Researcher: Which surface of the target does this binder cover?

Modeller: It covers a patch of helices and adjoining loops on the enamine deaminase RidA from Christiangramia. The patch is rich in charged side chains, with a glycine and a phenylalanine in one loop. The structures and binding effects here are all predictions and may be mistaken.

Researcher: The target sequence is: MEKIVERSGPFKDYIAEGVKVGDTVYLSGQVSLGEDGDLIGDGNLKEQVRQAYHNVKELLKKFDLSMDNIVDETWFVTNMKYSMENIDELFEIRSECYGKFPEVAQTMIEIKSLVMPELMIEIKCVAKTI

The starting binder, an antibody Fv, is: VH: QVQLVQSGAEVKKPGASVKVSCKASGYDFARWFMHWVRQAPGQGLEWMGYIIPKLDFTKYNEKFRGKATMTSDTSASTAYMELSSLRSDDTAVYYCARQSDDGLDFAYWGQGTTVTVSS VL: DIVMTQSPSTLSASVGDRVTITCKASQDIYTDLAWYQQKPGKAPKLLISDASILQSGVPSRFSGSGSGTEFTLTISSLQPDDFATYFCQQTLPIPATFGQGTKLEIK

Numbering runs sequentially along each chain, without an antibody scheme, and each step is compared with the best design so far. Does light-chain I to P at position 94 make it a weaker binder?

Modeller: No, predicted binding is about the same, so isoleucine stays. Both side chains rest against target E96, which suggests the proline ring supplies enough nonpolar surface there. Heavy-chain Q99 also gains a contact with target G99, to no evident benefit.

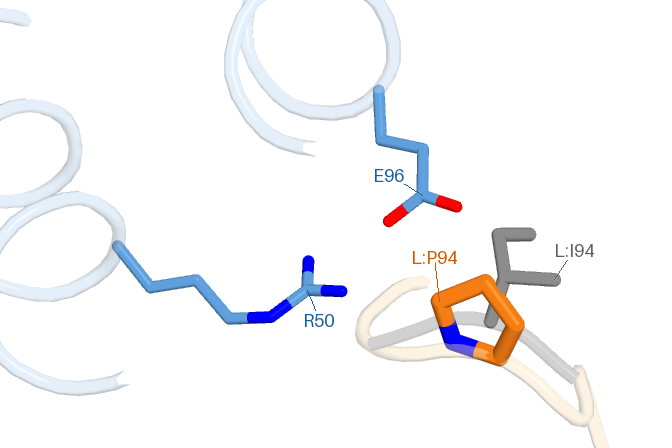
Light-chain I to P at position 94 is shown near target R50 and E96, with the old side chain gray, the new one orange and target residues blue. The close-ups each come from a single predicted structure, whose polar contacts are dashed; a bond that most other predictions lack is treated as absent in the text.

Researcher: True or false: heavy-chain D to E at position 56 weakens binding.

Modeller: False; computed binding barely shifts, and aspartate stays. Neither residue has a lasting contact with the target from this spot in CDR-H2, so a longer side chain with the same charge probably has little to act on.

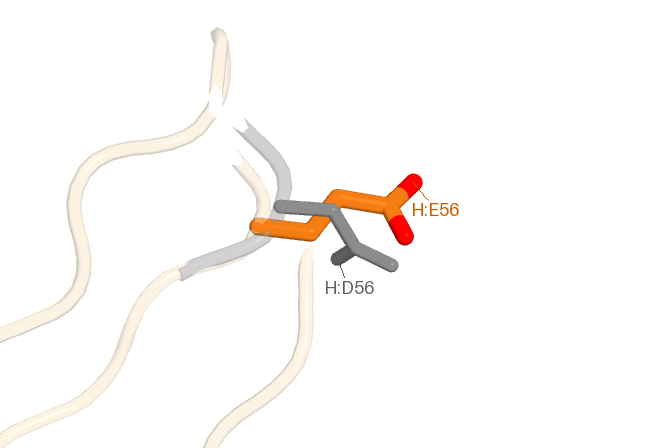
Heavy-chain D to E at position 56 is shown, with no target residue close enough to draw.

Researcher: What happens to binding with heavy-chain D to R at position 102?

Modeller: It is predicted to get far weaker, so the replacement is dropped. This CDR-H3 aspartate only grazes target S66, and the arginine variant cannot be placed reliably on the target. The added bulk or reversed charge may be responsible, but so slight a contact doesn't explain the size of the loss.

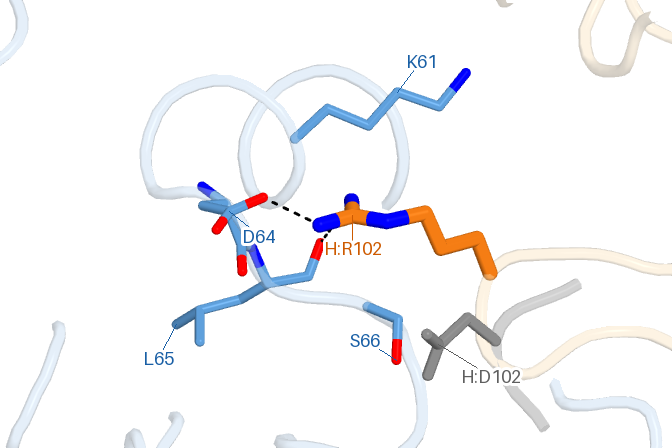
Heavy-chain D to R at position 102 is shown with target K61, D64, L65 and S66.

Researcher: Does binding get worse or better with light-chain D to K at position 50?

Modeller: Far worse, by the prediction, and aspartate stays. From CDR-L2 it forms a salt bridge with target K61, though it also lies near the like-charged target E58. The lysine variant has no dependable bound structure. I infer that facing target K61 with another positive charge costs more than any attraction to target E58 returns.

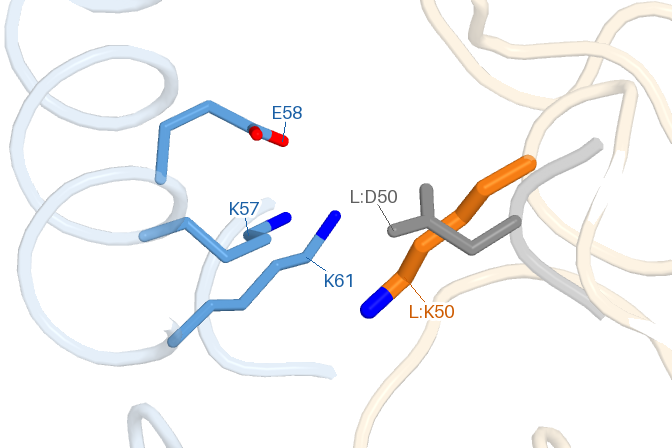
Light-chain D to K at position 50 is shown with target K57, E58 and K61.

Researcher: In your view, does heavy-chain D to T at position 28 push affinity up or down?

Modeller: Neither direction, as modelled, so it isn't kept. The CDR-H1 aspartate sits near another acid, target E103. Threonine removes that pairing but makes no stable contact of its own, and the repulsion was presumably mild.

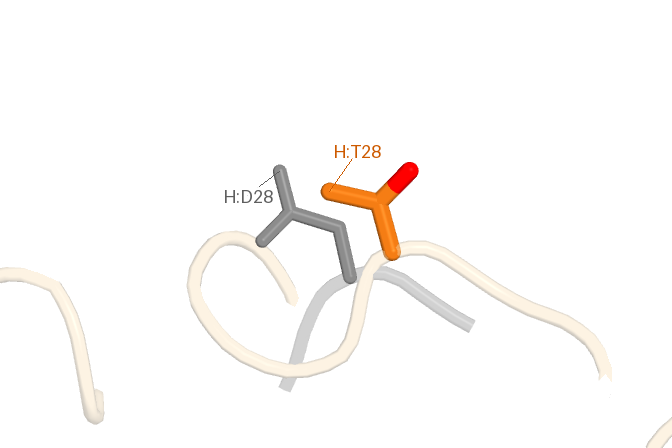
Heavy-chain D to T at position 28 is shown, with no target residue near enough to appear.

Researcher: Is light-chain Y to F at position 30 predicted to strengthen or weaken binding?

Modeller: Neither; predicted binding holds level, and tyrosine stays. In CDR-L1 it lies against target Q51 and H54 and hydrogen bonds to that glutamine. Phenylalanine lacks the hydroxyl and loses the bond but keeps both ring contacts, so this bond seems to add little.

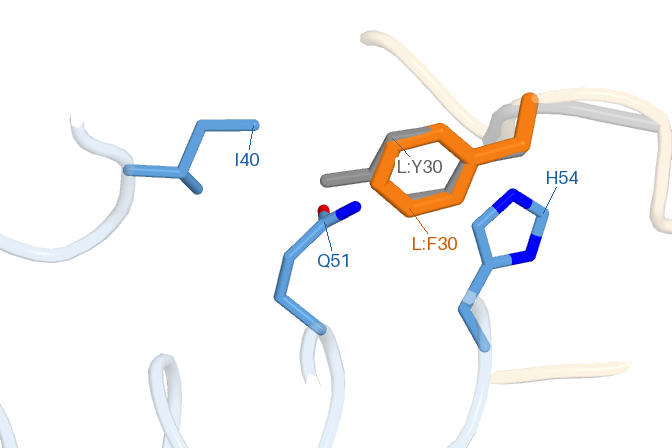
Light-chain Y to F at position 30 is shown with target I40, Q51 and H54.

Researcher: Does light-chain P to H at position 93 make this a weaker binder?

Modeller: Yes, it is expected to be far weaker, so proline stays. It sits against target R50, while the histidine variant finds no convincing placement. Proline restricts the backbone and may hold CDR-L3 in shape, or the larger histidine may fit poorly beside the arginine.

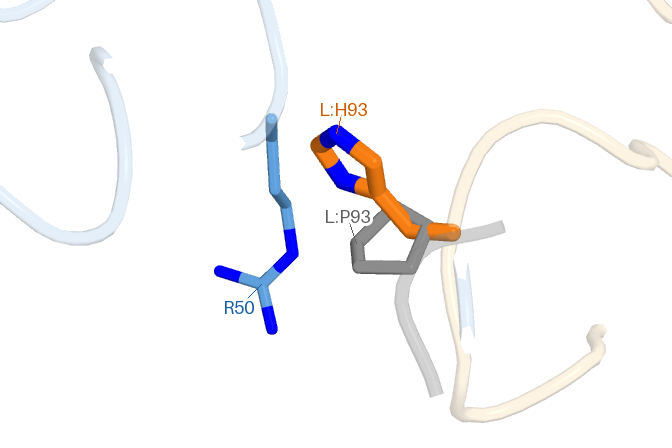
Light-chain P to H at position 93 is shown beside target R50.

Researcher: True or false: binding weakens with three light-chain replacements together, T to F at position 31, D to N at position 32 and L to H at position 92.

Modeller: True, predicted binding becomes far weaker, and none is kept. Beforehand, light-chain T31 brushes target E58 and K61, light-chain D32 forms a salt bridge with target K57, and light-chain L92 rests on target E96 and C97. The variant's contacts are too uncertain to read. Adding bulk, removing a charge and making a nonpolar contact polar could each hurt, and this step cannot separate them.

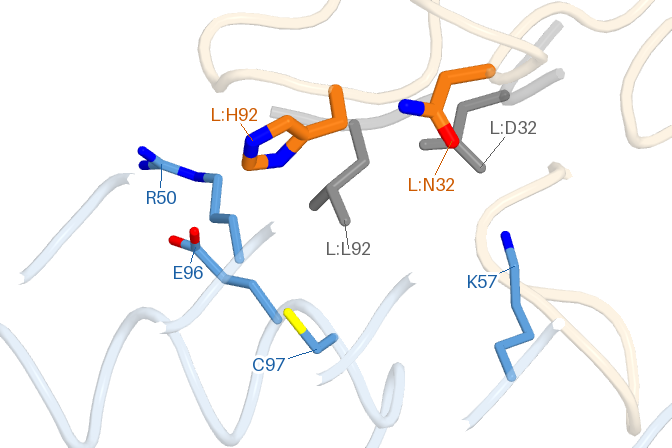
Light-chain L to H at position 92 and D to N at position 32 are laid onto the earlier design's pose, with target R50, K57, E96 and C97.

Researcher: What happens if we combine heavy-chain K to L at position 54 with light-chain Y to T at position 30 and P to I at position 93?

Modeller: Computed binding gets far weaker, so all three are dropped. The original residues touch target F101, target Q51 and H54, and target R50, respectively, and the variant has no trustworthy bound arrangement. Losing light-chain P93 is a plausible cause, given the histidine result, but the other two may contribute.

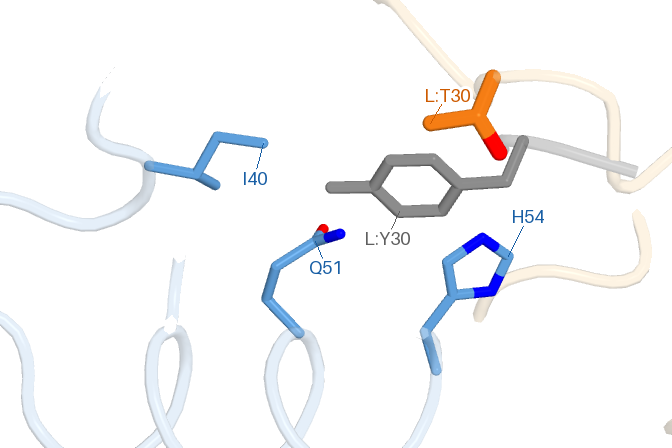
Light-chain Y to T at position 30 is shown with target I40, Q51 and H54.

Researcher: Can you tell me whether binding gets worse or better with heavy-chain Q to Y at position 99?

Modeller: Better, the prediction says, and this becomes the best design so far. The CDR-H3 glutamine hardly reaches target G99, whereas tyrosine lies against it. Glycine leaves the backbone exposed, which probably suits a flat ring. The gain comes even though light-chain L92 loses contact with target E96.

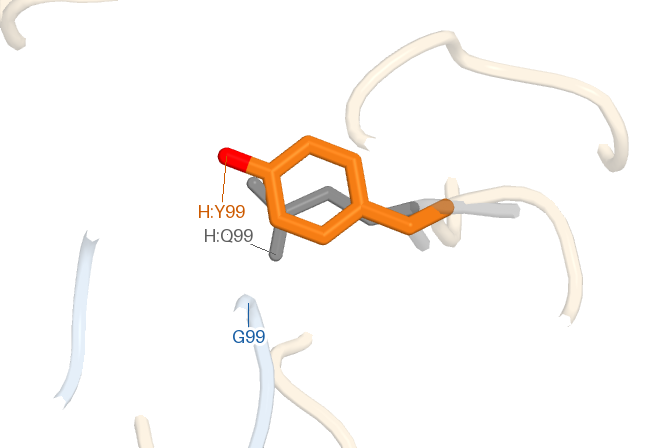
Heavy-chain Q to Y at position 99 is shown beside target G99.

Researcher: Would you say heavy-chain F to K at position 57 pushes affinity up or down?

Modeller: Up, as modelled, and it is carried forward. The CDR-H2 phenylalanine leans on target E92. Lysine has no persistent contact in this structure, while light-chain L92 regains target E96. A positive charge may suit this acidic neighbourhood better than a nonpolar ring, though the direct contacts don't establish that.

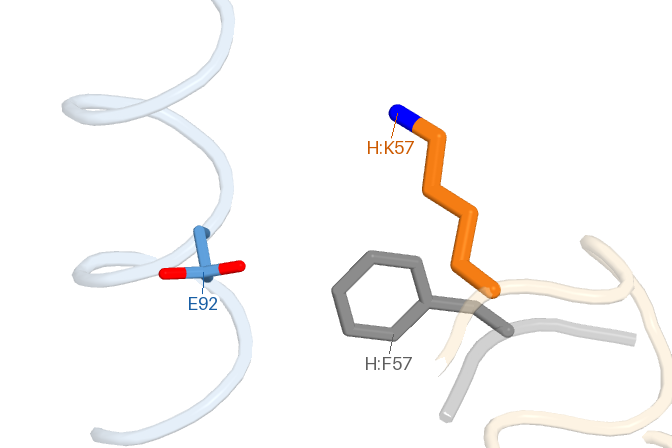
Heavy-chain F to K at position 57 is shown beside target E92.

Researcher: Take heavy-chain M to I at position 34 and I to L at position 52, plus light-chain Y to Q at position 30. Is that variant predicted to strengthen or weaken binding?

Modeller: It is predicted to strengthen it, and all three are kept. Heavy-chain position 34 has no regular target contact with either residue. Heavy-chain L52 reaches target F101, which isoleucine did not, pairing two nonpolar side chains. Light-chain Q30 keeps the hydrogen bond to target Q51 and the packing against target H54, and adds a hydrogen bond to that histidine. Light-chain L92 again loses target E96. Either new contact could help, but no single replacement can take the credit.

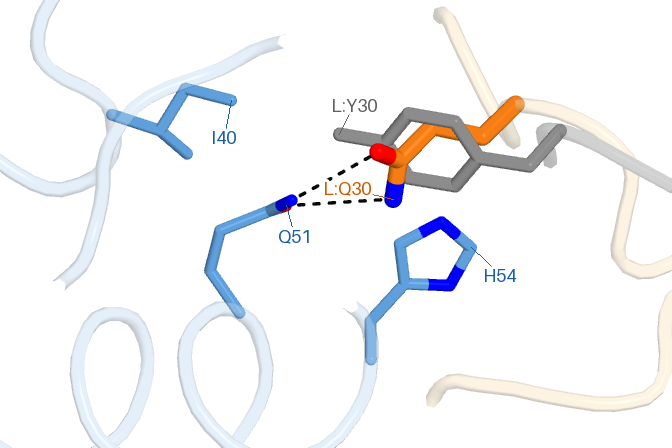
Light-chain Y to Q at position 30 is shown with target I40, Q51 and H54.

Researcher: Does heavy-chain L to G at position 104 make it a weaker binder?

Modeller: Yes, weaker in the prediction, so leucine stays. It lightly touches target E96, C97, Y98 and G99, and glycine holds none of them. Elsewhere, heavy-chain R31 and light-chain D32 lose their salt bridges to target D68 and K57, respectively, and heavy-chain D101 loses a backbone hydrogen bond with target K100. New contacts from heavy-chain Y50 to target E92 and light-chain D50 to target K61 apparently don't compensate. Glycine may loosen CDR-H3 and unsettle its neighbours.

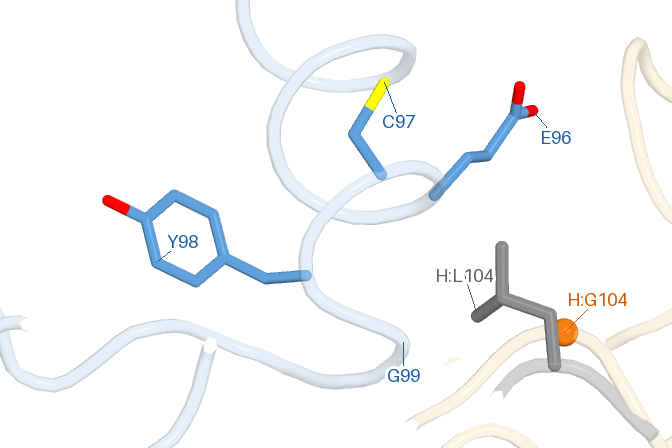
Heavy-chain L to G at position 104 is shown with target E96, C97, Y98 and G99.

Researcher: True or false: heavy-chain L to F at position 52 weakens binding.

Modeller: True, modelled binding weakens, and leucine stays. Leucine touches target F101, and the larger ring reaches target S95 and K100 as well. Heavy-chain Y50 gains a hydrogen bond to target E92, but heavy-chain K59 loses its packing and salt bridge there and ends up near the positive target R50. Heavy-chain R31 also loses its bridge to target D68. The extra bulk seems to disturb charge pairs worth more than the added contacts.

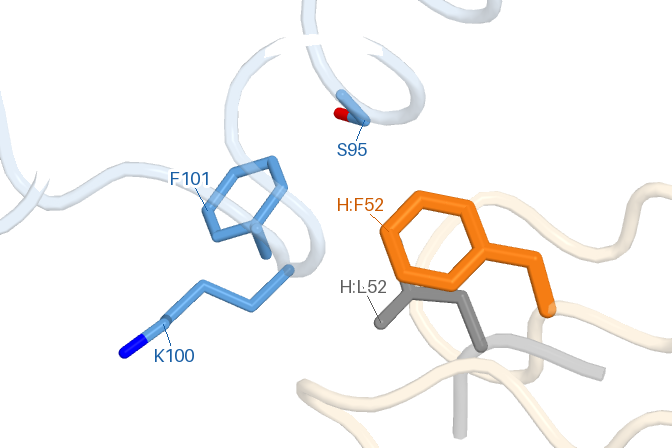
Heavy-chain L to F at position 52 is shown with target S95, K100 and F101.

Researcher: What happens to binding with light-chain T to Q at position 31?

Modeller: Very little is predicted to change, so threonine stays. It skims target H54 and E58, while the longer glutamine hydrogen bonds to target E35 and H54. Such bonds replace ones to water, which may be why they bring no clear gain.

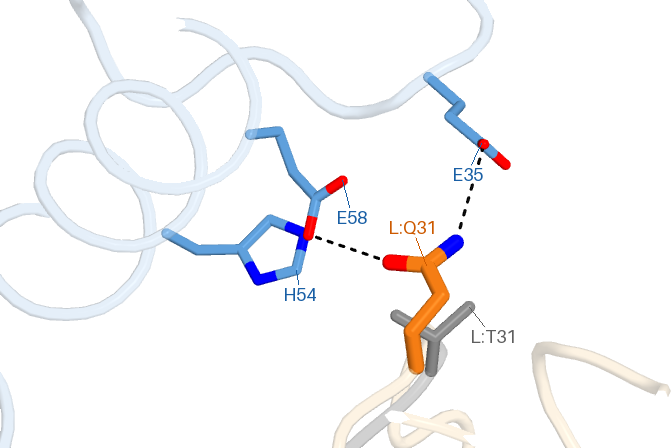
Light-chain T to Q at position 31 is shown with target E35, H54 and E58.

Researcher: Is binding worse or better with light-chain I to M at position 94?

Modeller: Most likely neither, according to the prediction, and isoleucine stays. Methionine rests against target E96, as isoleucine and proline do, so this position appears to accept several nonpolar shapes.

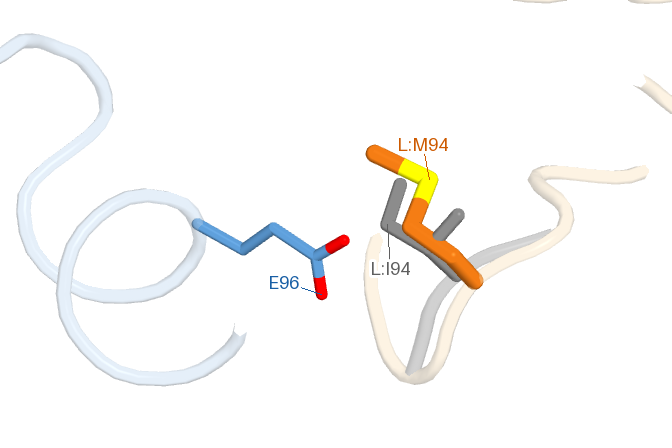
Light-chain I to M at position 94 is shown beside target E96.

Researcher: Do heavy-chain K to Q at position 54 and L to I at position 55, with light-chain Q to Y at position 30, push affinity up or down?

Modeller: Neither direction, as computed, so none is kept. Both heavy-chain positions still touch target F101. Light-chain Y30 keeps the bond to target Q51 and the packing on target H54 but lacks the bond to that histidine, and light-chain L92 regains target E96. The replacements may each be harmless, or their effects may cancel.

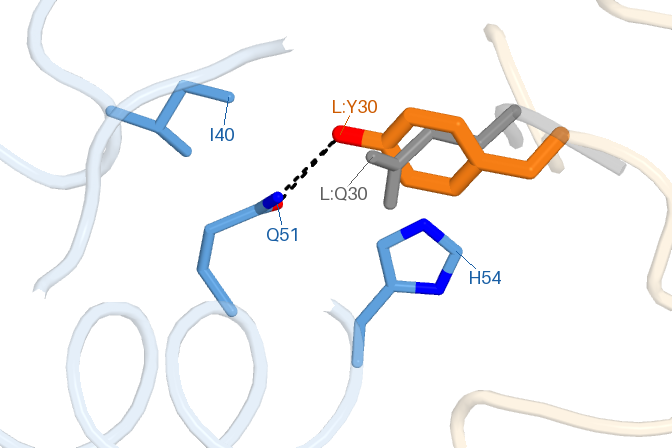
Light-chain Q to Y at position 30 is shown with target I40, Q51 and H54.

Researcher: Which design is best overall?

Modeller: The one with heavy-chain I34, L52, K57 and Y99 and light-chain Q30. It is predicted to bind far better than the start, with a confidently modelled interface in which heavy-chain K57 now touches target E92. Its sequence is: VH: QVQLVQSGAEVKKPGASVKVSCKASGYDFARWFIHWVRQAPGQGLEWMGYILPKLDKTKYNEKFRGKATMTSDTSASTAYMELSSLRSDDTAVYYCARYSDDGLDFAYWGQGTTVTVSS VL: DIVMTQSPSTLSASVGDRVTITCKASQDIQTDLAWYQQKPGKAPKLLISDASILQSGVPSRFSGSGSGTEFTLTISSLQPDDFATYFCQQTLPIPATFGQGTKLEIK

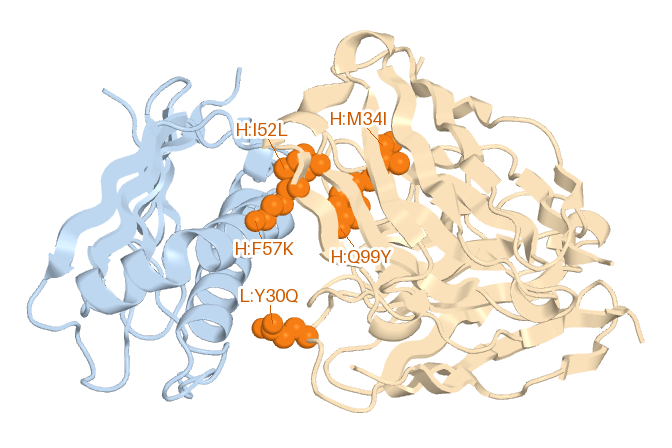
The whole final complex is shown with the target pale blue, the binder pale orange and the side chains that differ from the start as orange spheres.

Researcher: What does this target want from a binder?

Modeller: The predictions favor close packing around the loop at target G99 to F101, with tyrosine at heavy-chain position 99, leucine over phenylalanine at 52 and leucine over glycine at 104. Heavy-chain R31, W32 and F33 also cover that loop, though no step varies them.

They also favor matched charges: heavy-chain K57 and K59 by the acidic helix bearing target E92 and E96, heavy-chain R31 with target D68 and E103, and light-chain D32 and D50 opposite target K57 and K61. Light-chain position 30 accepts an aromatic ring or glutamine against target H54, and light-chain position 94 takes several nonpolar side chains.

The predictions argue against reversing the charge of light-chain D50 or heavy-chain D102, replacing light-chain P93, or adding bulk that gains contacts at the expense of existing salt bridges.